The target is the enamine deaminase RidA from Actinomycetota.

Target sequence: MVPFDFPGECSPNGYSNVVTIDSGARLVWTSGQVAAGPDGVVPSGWEEQTRQVFRNLGAALETAGASWEHVVKLTFYVVGTDELPVVRAVRDEFVNVAAPPTSTLIRVAGLLRPEFLLEVEAVAAL

Starting antibody Fv, with VH and VL each numbered sequentially: VH: EVQLVQSGAEVKKPGASVKVSCKASGEPSPYAFMHWVRQAPGQGLEWIGGILPGNGDTIYRRKFQGRVTMTADTSTSTVYMELSSLRSEDTAVYYCARQMGRSLGYWGQGTLVTVSS VL: DVQVTQSPSSLSASVGDRVTITCRSSQSSYDIFYGYGLSWYLHKPGKAPQLLIYEASYRKSGVPDRFSGSGSGTDFTLTISSLQPEDFATYYCMQYSDGLFTFGQGTKVEIK

Computed backbone of the complex, before any changes:
Amino acid sequence: MVPFDFPGECSPNGYSNVVTIDSGARLVWTSGQVAAGPDGVVPSGWEEQTRQVFRNLGAALETAGASWEHVVKLTFYVVGTDELPVVRAVRDEFVNVAAPPTSTLIRVAGLLRPEFLLEVEAVAAL
Amino acid sequence: EVQLVQSGAEVKKPGASVKVSCKASGEPSPYAFMHWVRQAPGQGLEWIGGILPGNGDTIYRRKFQGRVTMTADTSTSTVYMELSSLRSEDTAVYYCARQMGRSLGYWGQGTLVTVSS
Amino acid sequence: DVQVTQSPSSLSASVGDRVTITCRSSQSSYDIFYGYGLSWYLHKPGKAPQLLIYEASYRKSGVPDRFSGSGSGTDFTLTISSLQPEDFATYYCMQYSDGLFTFGQGTKVEIK
């Protein structure tokens, strides 16, 4: 069982508004993940980049013994907003859609390298 | 990439049941809906229902309510569809599919179920 | 129940033609955050269906850019800008509404 709860209704946008985390939970923070795969290749499209970012997040969580069911917060940094339906569709391939993480999304002027379209970081509790 | 591999073809008599499996590999989240869709000979695609593997929640098209049961085994990343009281019009190719947003983004290879006496 | 109707039921075309298929739904699938829950699929005999367009207008990764989706409300269009030999298939639209999926009846695109 997970050491947290999402009180209230989730957003129609596929996130929870609030999470409460039990005392004594083991907390996991990831660094922000960008769309560079293990070979350093950066895919050229929003769908492919978002999928690579989420694969990288999953790999980072796994090193701490966490999985997507343990994720309590996602923070998105995006360089544009026209493709948000794509980002949400790909996110929903990974997260627990019945109990989605809390979420923040911020439009930024740019990321570390100009070919990156998005960066995402996660917090988990287990 | 998500890959869906289904069980093999089945031949059944009217009144029997059939259980088809669909195993997911790649990026399997148990918290994405898995769906079943069929195509009878000469007909279009028909959605049957779906299951959320992580908690077992199901939703079925009204036409199939009472005859279909969907289950999941998250330890093997496998979902199942069982259709009972088979009739000749249930002869079809049955596909599993994984939901992507509000669409069906990934599909299994299909399973032919033939119902004949 | 949502009803989804495609037009035409079939068509004959040549390689290089522009092909337009329409999909009409009995009610809107609009969601203020996700847009329209309307998707397009390609299906060839003996093969699995393939997602082409999701959320009315977003092309699935790997789908050639000659495929495009458009529309709003209850009326949607799939356009193939220059038909290729591999595009002869049956096309389906599908609407999502409140957890339920409804396919159109299909449009068969045949070689002239």

All structures and binding effects here are computed predictions, not lab measurements.

## Mutant 1: CDR-H3 and CDR-L2

Does VH Y106K + VL S61N weaken the interaction with RidA?

Prediction: Yes, it weakens it. In the starting design, VH Y106 hydrogen-bonds to the target's R51 and E93, and VL S61 to its E47 and E48. The mutant cannot be placed reliably, so disruption of those bonds is only a plausible cause. The starting design remains the current lead.

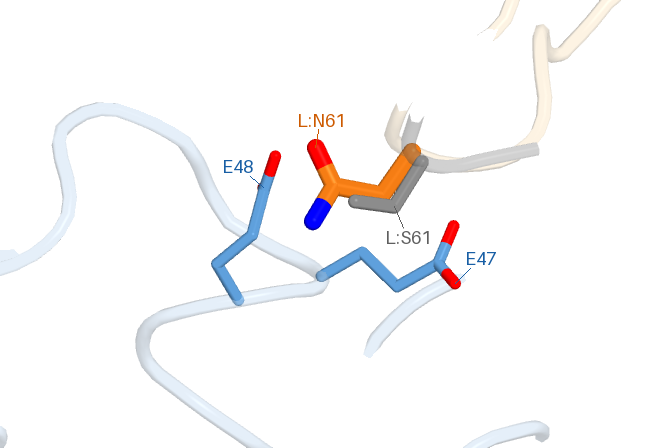
VL S61N laid onto the earlier pose, with the old side chain gray, the new one orange and target E47 and E48 blue. The close-ups each come from a single predicted structure, whose polar contacts are dashed; a bond that most other predictions lack is treated as absent in the text.

## Mutant 2: Tryptophan in CDR-H3

Which way does VH M100W shift affinity?

Prediction: Downward, so the lead stays. VH M100 rests against the target's E47, A89 and E93. Tryptophan's double ring may be too bulky there, though there is no trustworthy pose to confirm it.

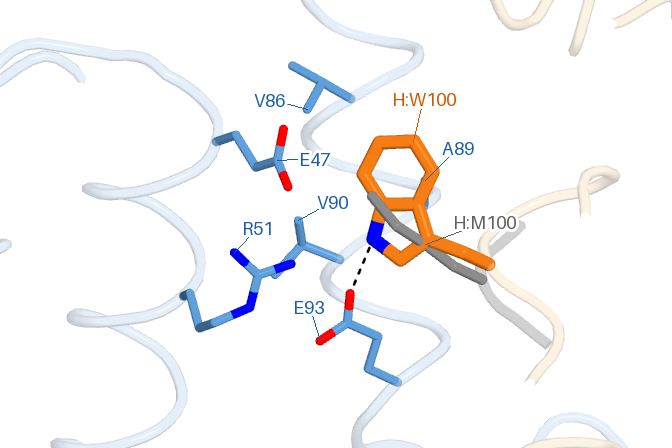
VH M100W among target E47, A89, V90 and E93.

## Mutant 3: Two tyrosines

VH Y31S + VL Y58F: good idea or bad idea for binding?

Prediction: Bad idea; binding drops. VH Y31 hydrogen-bonds to target E69 and touches N96, while VL Y58 bonds to the backbone of target D82. Serine has less reach and phenylalanine has no hydroxyl, so either could be responsible. The mutant's pose is uncertain.

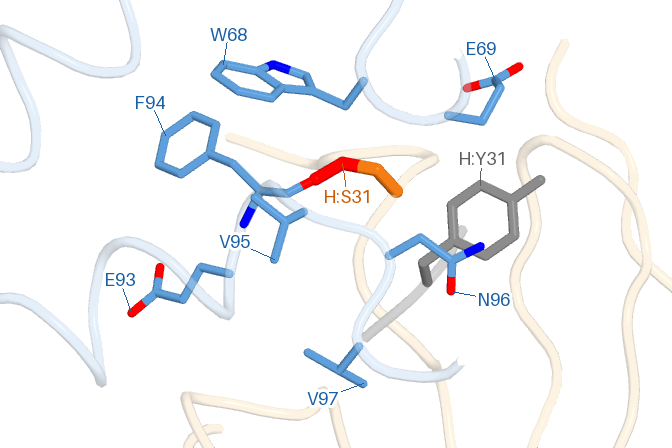
VH Y31S near target E69, N96 and V97.

## Mutant 4: Glycine in CDR-L1

Does VL F33G weaken the interaction?

Prediction: No, it tightens, and this becomes the current lead. VL F33 lies against the target's P12 and N13. Glycine gives up that packing, keeps the backbone hydrogen bond to target R88 and adds one to N13. Removing the ring may let the loop settle more comfortably.

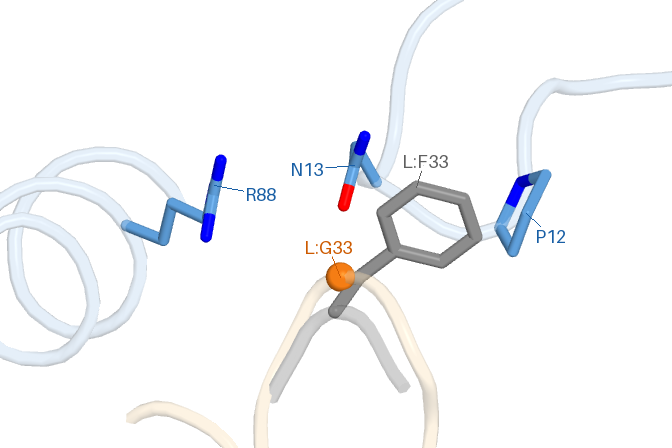
VL F33G beside target P12, N13 and R88.

## Mutant 5: CDR-H1 and CDR-L2

In which direction does VH Y31G + VL R59Y move affinity?

Prediction: Sharply downward. In the current lead, VH Y31 contacts the target's W68, E69 and N96, whereas VL R59 only grazes target E47. Losing the VH ring seems the likelier cause, but the mutations are not separated and no dependable pose emerges.

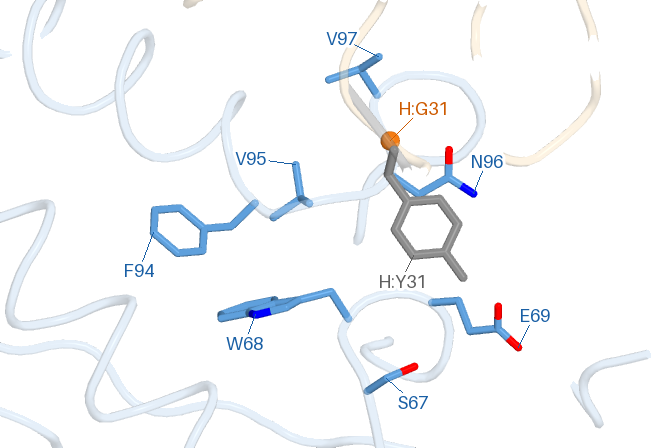
VH Y31G laid onto the earlier pose, near target W68, E69 and N96.

## Mutant 6: CDR-H1 and CDR-H3

Is VH S29N + VH M100F a good or bad idea for binding?

Prediction: Good idea; affinity rises, and both mutations join the lead. VH F100 keeps methionine's contacts and adds target V90, suggesting that a single ring suits this partly hydrophobic patch. VH N29 bonds to the target backbone at E93, where serine uses F94. Elsewhere, VH R98 trades its bond to the backbone of target E93 for a salt bridge, and VL Y34 loses a bond to target D92. Neither mutation can take sole credit.

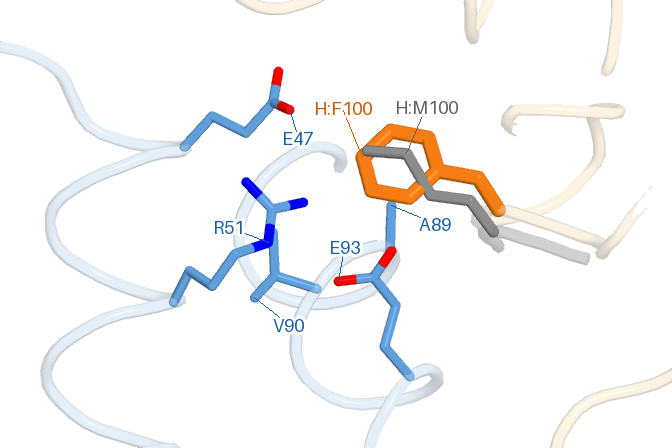
VH M100F among target E47, A89, V90 and E93.

## Mutant 7: Asparagine and isoleucine

Does VH A32N + VL E55I loosen the antibody's hold?

Prediction: No, the hold tightens, and both are carried forward. VH A32 has no stable contact, but asparagine reaches the backbone of target D92. VL I55 keeps glutamate's contact with target P85 and adds V86, a nonpolar pair that plausibly prefers a nonpolar partner. The gain comes even though VH Y31 lets go of target E69.

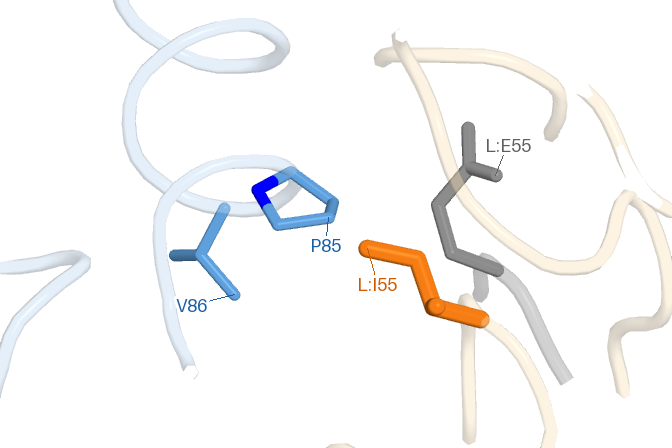
VL E55I beside target P85 and V86.

## Mutant 8: CDR-L1 and CDR-L2

Where does VL G33H + VL S61K send affinity?

Prediction: Downward, leaving the lead unchanged. VL H33 adds packing against target N13 and R88 and a hydrogen bond to N13. VL K61 exchanges serine's bonds to target E47 and E48 for a salt bridge with E48. These contacts look reasonable and do not readily explain the drop.

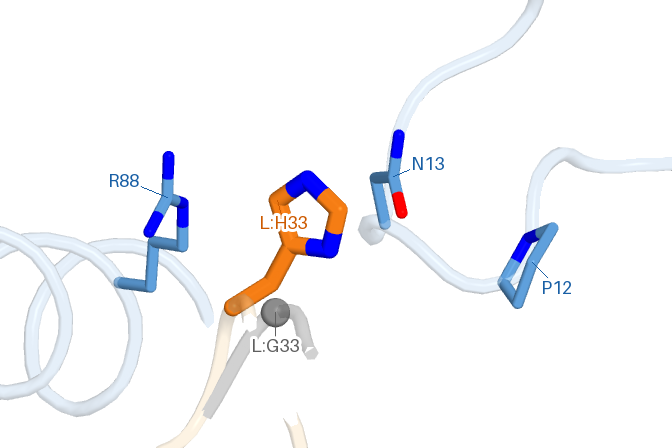
VL G33H beside target P12, N13 and R88.

## Mutant 9: CDR-H2 and CDR-L2

VH N55Y + VL Y58R: good move or bad move?

Prediction: Good move; affinity rises, making this the current lead. VH N55 only brushes target A98, while tyrosine lies against N96 and A98 and hydrogen-bonds to N96. VL R58 retains the contacts with target E83 and V86 and adds a salt bridge to E83. VH N32 and VH F33 also pick up target V97. Longer reach, charge pairing or both may account for the gain.

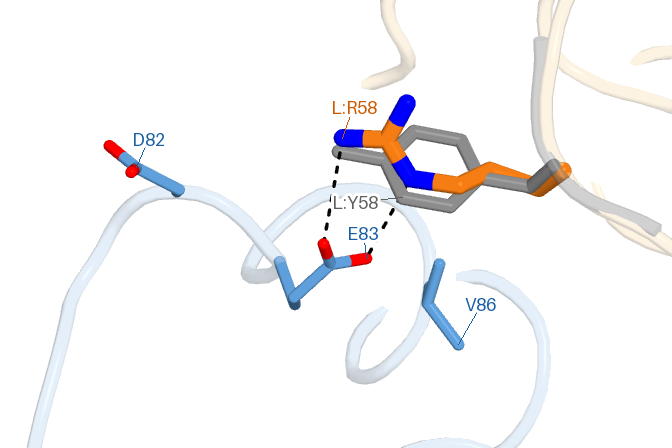
VL Y58R near target D82, E83 and V86.

## Mutant 10: Tryptophan in CDR-H1

Does VH Y31W weaken the interaction?

Prediction: No, it is essentially unaffected, and the lead keeps tyrosine. Both rings sit against target N96, and both residues make a backbone hydrogen bond with V97. Tryptophan also touches target E69, with no evident benefit.

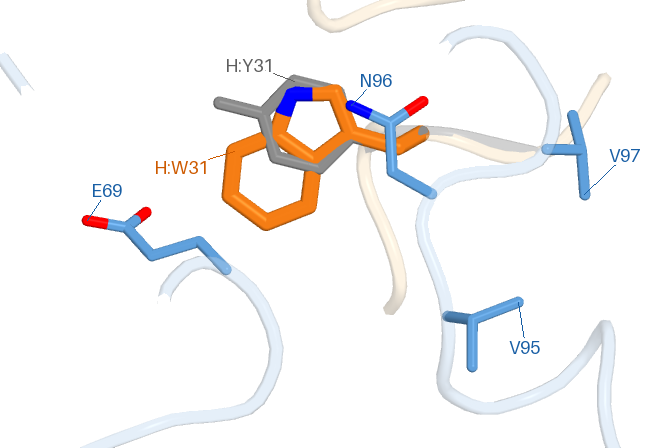
VH Y31W near target E69, N96 and V97.

## Mutant 11: Proline and alanine

Which way does affinity go with VH F33P + VL G35A?

Prediction: Steeply downward. In the lead, VH F33 leans on target V97, and VL G35 scarcely meets target P85. Adding proline and replacing glycine both restrict the backbone, so either loop might be distorted. Without a credible pose, that remains a guess.

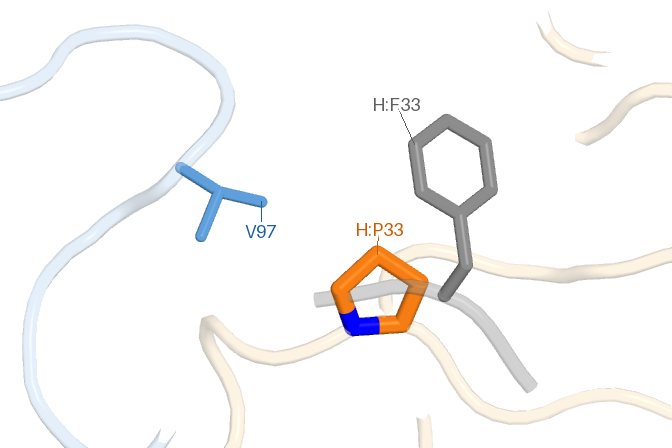
VH F33P beside target V97.

## Mutant 12: A charge in CDR-L2

Is VL K60Y good or bad for binding?

Prediction: Bad; binding drops. VL K60 forms a salt bridge with target E47, despite lying near the target's positive R51. Tyrosine merely touches E47, and VH Y106 loses its bonds to target R51 and E93. The charge pair appears to be worth more than the nearby repulsion costs.

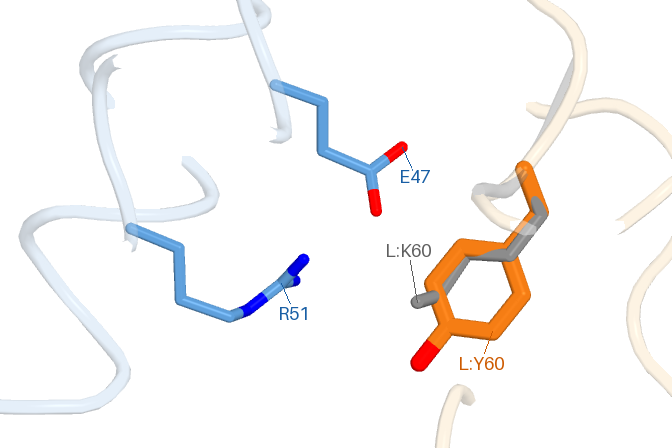
VL K60Y near target E47 and R51.

## Mutant 13: Isoleucine and glutamate

Does VH M34I + VL I55E weaken binding?

Prediction: Yes, by a large margin. Neither residue at VH 34 makes lasting contact with the target. Restoring VL E55 reduces the packing against target P85 and V86 to a glancing touch of P85. This fits a nonpolar preference there, although VH M34I could act indirectly, since its neighbor VH F33 loses target V97.

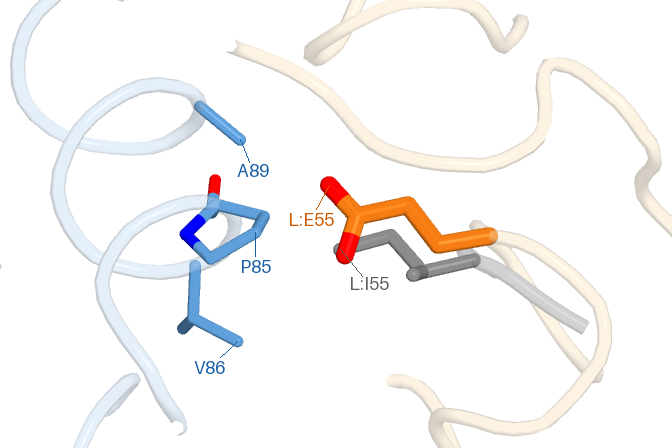
VL I55E near target P85, V86 and A89.

## Mutant 14: Two changes in CDR-H1

How does VH N29I + VH Y31N shift affinity?

Prediction: Downward. VH N29 hydrogen-bonds to the target backbone at D92, E93 and V95. Isoleucine's side chain cannot do that and finds no stable contact. VH N31 preserves tyrosine's contacts, so suspicion falls mainly on VH N29I, though VH Y55 also loses its hold on target N96.

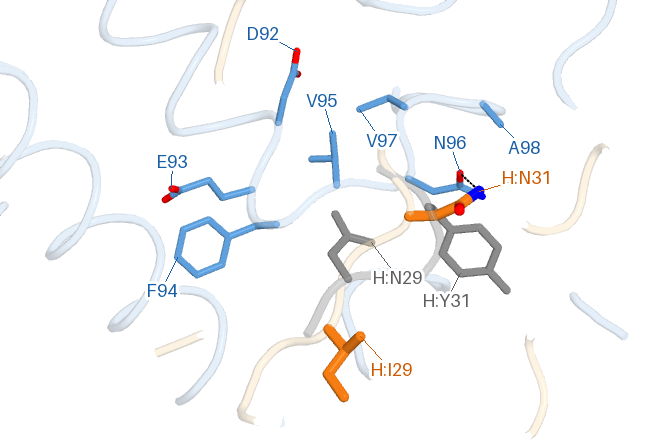
VH Y31N and VH N29I along target residues D92 to A98.

## Mutant 15: Neighbors in CDR-H1

VH Y31S + VH N32R: good idea or bad idea?

Prediction: Bad idea; binding falls. VH S31 bonds to the target backbone at V95 and V97, and VH R32 forms a salt bridge with target D92. However, asparagine's bond to the D92 backbone is gone, and VH positions 32 and 33 both lose target V97. The new polar contacts apparently do not compensate.

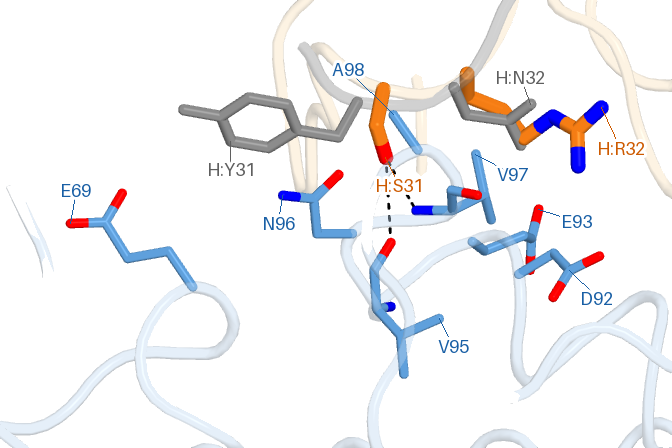
VH Y31S and VH N32R near target D92, V95, N96 and V97.

## Mutant 16: CDR-H1 and the VL framework

Does VH N29Y + VL Y54N weaken the interaction?

Prediction: Yes, severely. In the lead, VH N29 bonds to the target backbone, while VL Y54 bonds to target E47 and rests against V86. Neither replacement holds a steady contact. Tyrosine may be too large for the first site and asparagine too short for the second.

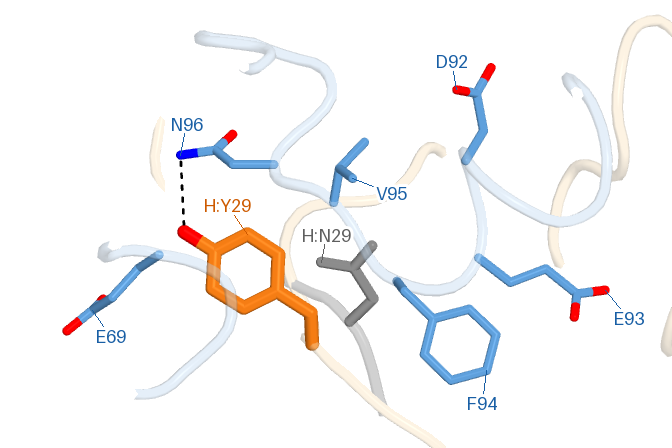
VH N29Y near target D92, E93, F94 and V95.

## What RidA wants from a binder

The best design overall is mutant 9, predicted to bind far better than the start. It carries VH S29N + A32N + N55Y + M100F and VL F33G + E55I + Y58R.

Its sequence: VH: EVQLVQSGAEVKKPGASVKVSCKASGEPNPYNFMHWVRQAPGQGLEWIGGILPGYGDTIYRRKFQGRVTMTADTSTSTVYMELSSLRSEDTAVYYCARQFGRSLGYWGQGTLVTVSS VL: DVQVTQSPSSLSASVGDRVTITCRSSQSSYDIGYGYGLSWYLHKPGKAPQLLIYIASRRKSGVPDRFSGSGSGTDFTLTISSLQPEDFATYYCMQYSDGLFTFGQGTKVEIK

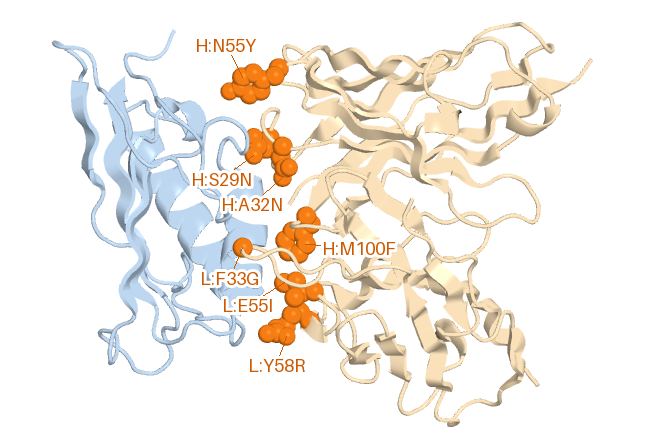
The whole final complex, with the target pale blue, the binder pale orange and side chains that differ from the start as orange spheres.

Along the target's D92 to A98 stretch, the predictions favor compact hydrogen-bonding side chains, with asparagine at VH 29 and 32, backed by aromatic rings at VH 31, 33 and 55. Tyrosine and tryptophan do about equally well at VH 31. Against the target helix bearing P85, V86, A89 and V90, they favor nonpolar VL I55 and VH F100.

The target's acidic residues are met by positive charges and hydroxyls: VL R58 for E83, VL K60 and VL Y54 for E47, VL S61 for E48, and VH Y106 for E93. VH E27 pairs with target R55, and VL Y34 bonds to target R91 and D92, though neither position is varied.

Single mutations argue for glycine over phenylalanine at VL 33, and against tryptophan at VH 100 or tyrosine at VL 60. The other preferences rest on paired mutations and are less certain. With that caveat, the predictions favor avoiding small residues at VH 31, bulky or nonpolar ones at VH 29, proline at VH 33, a short side chain at VL 54 and a negative charge at VL 55.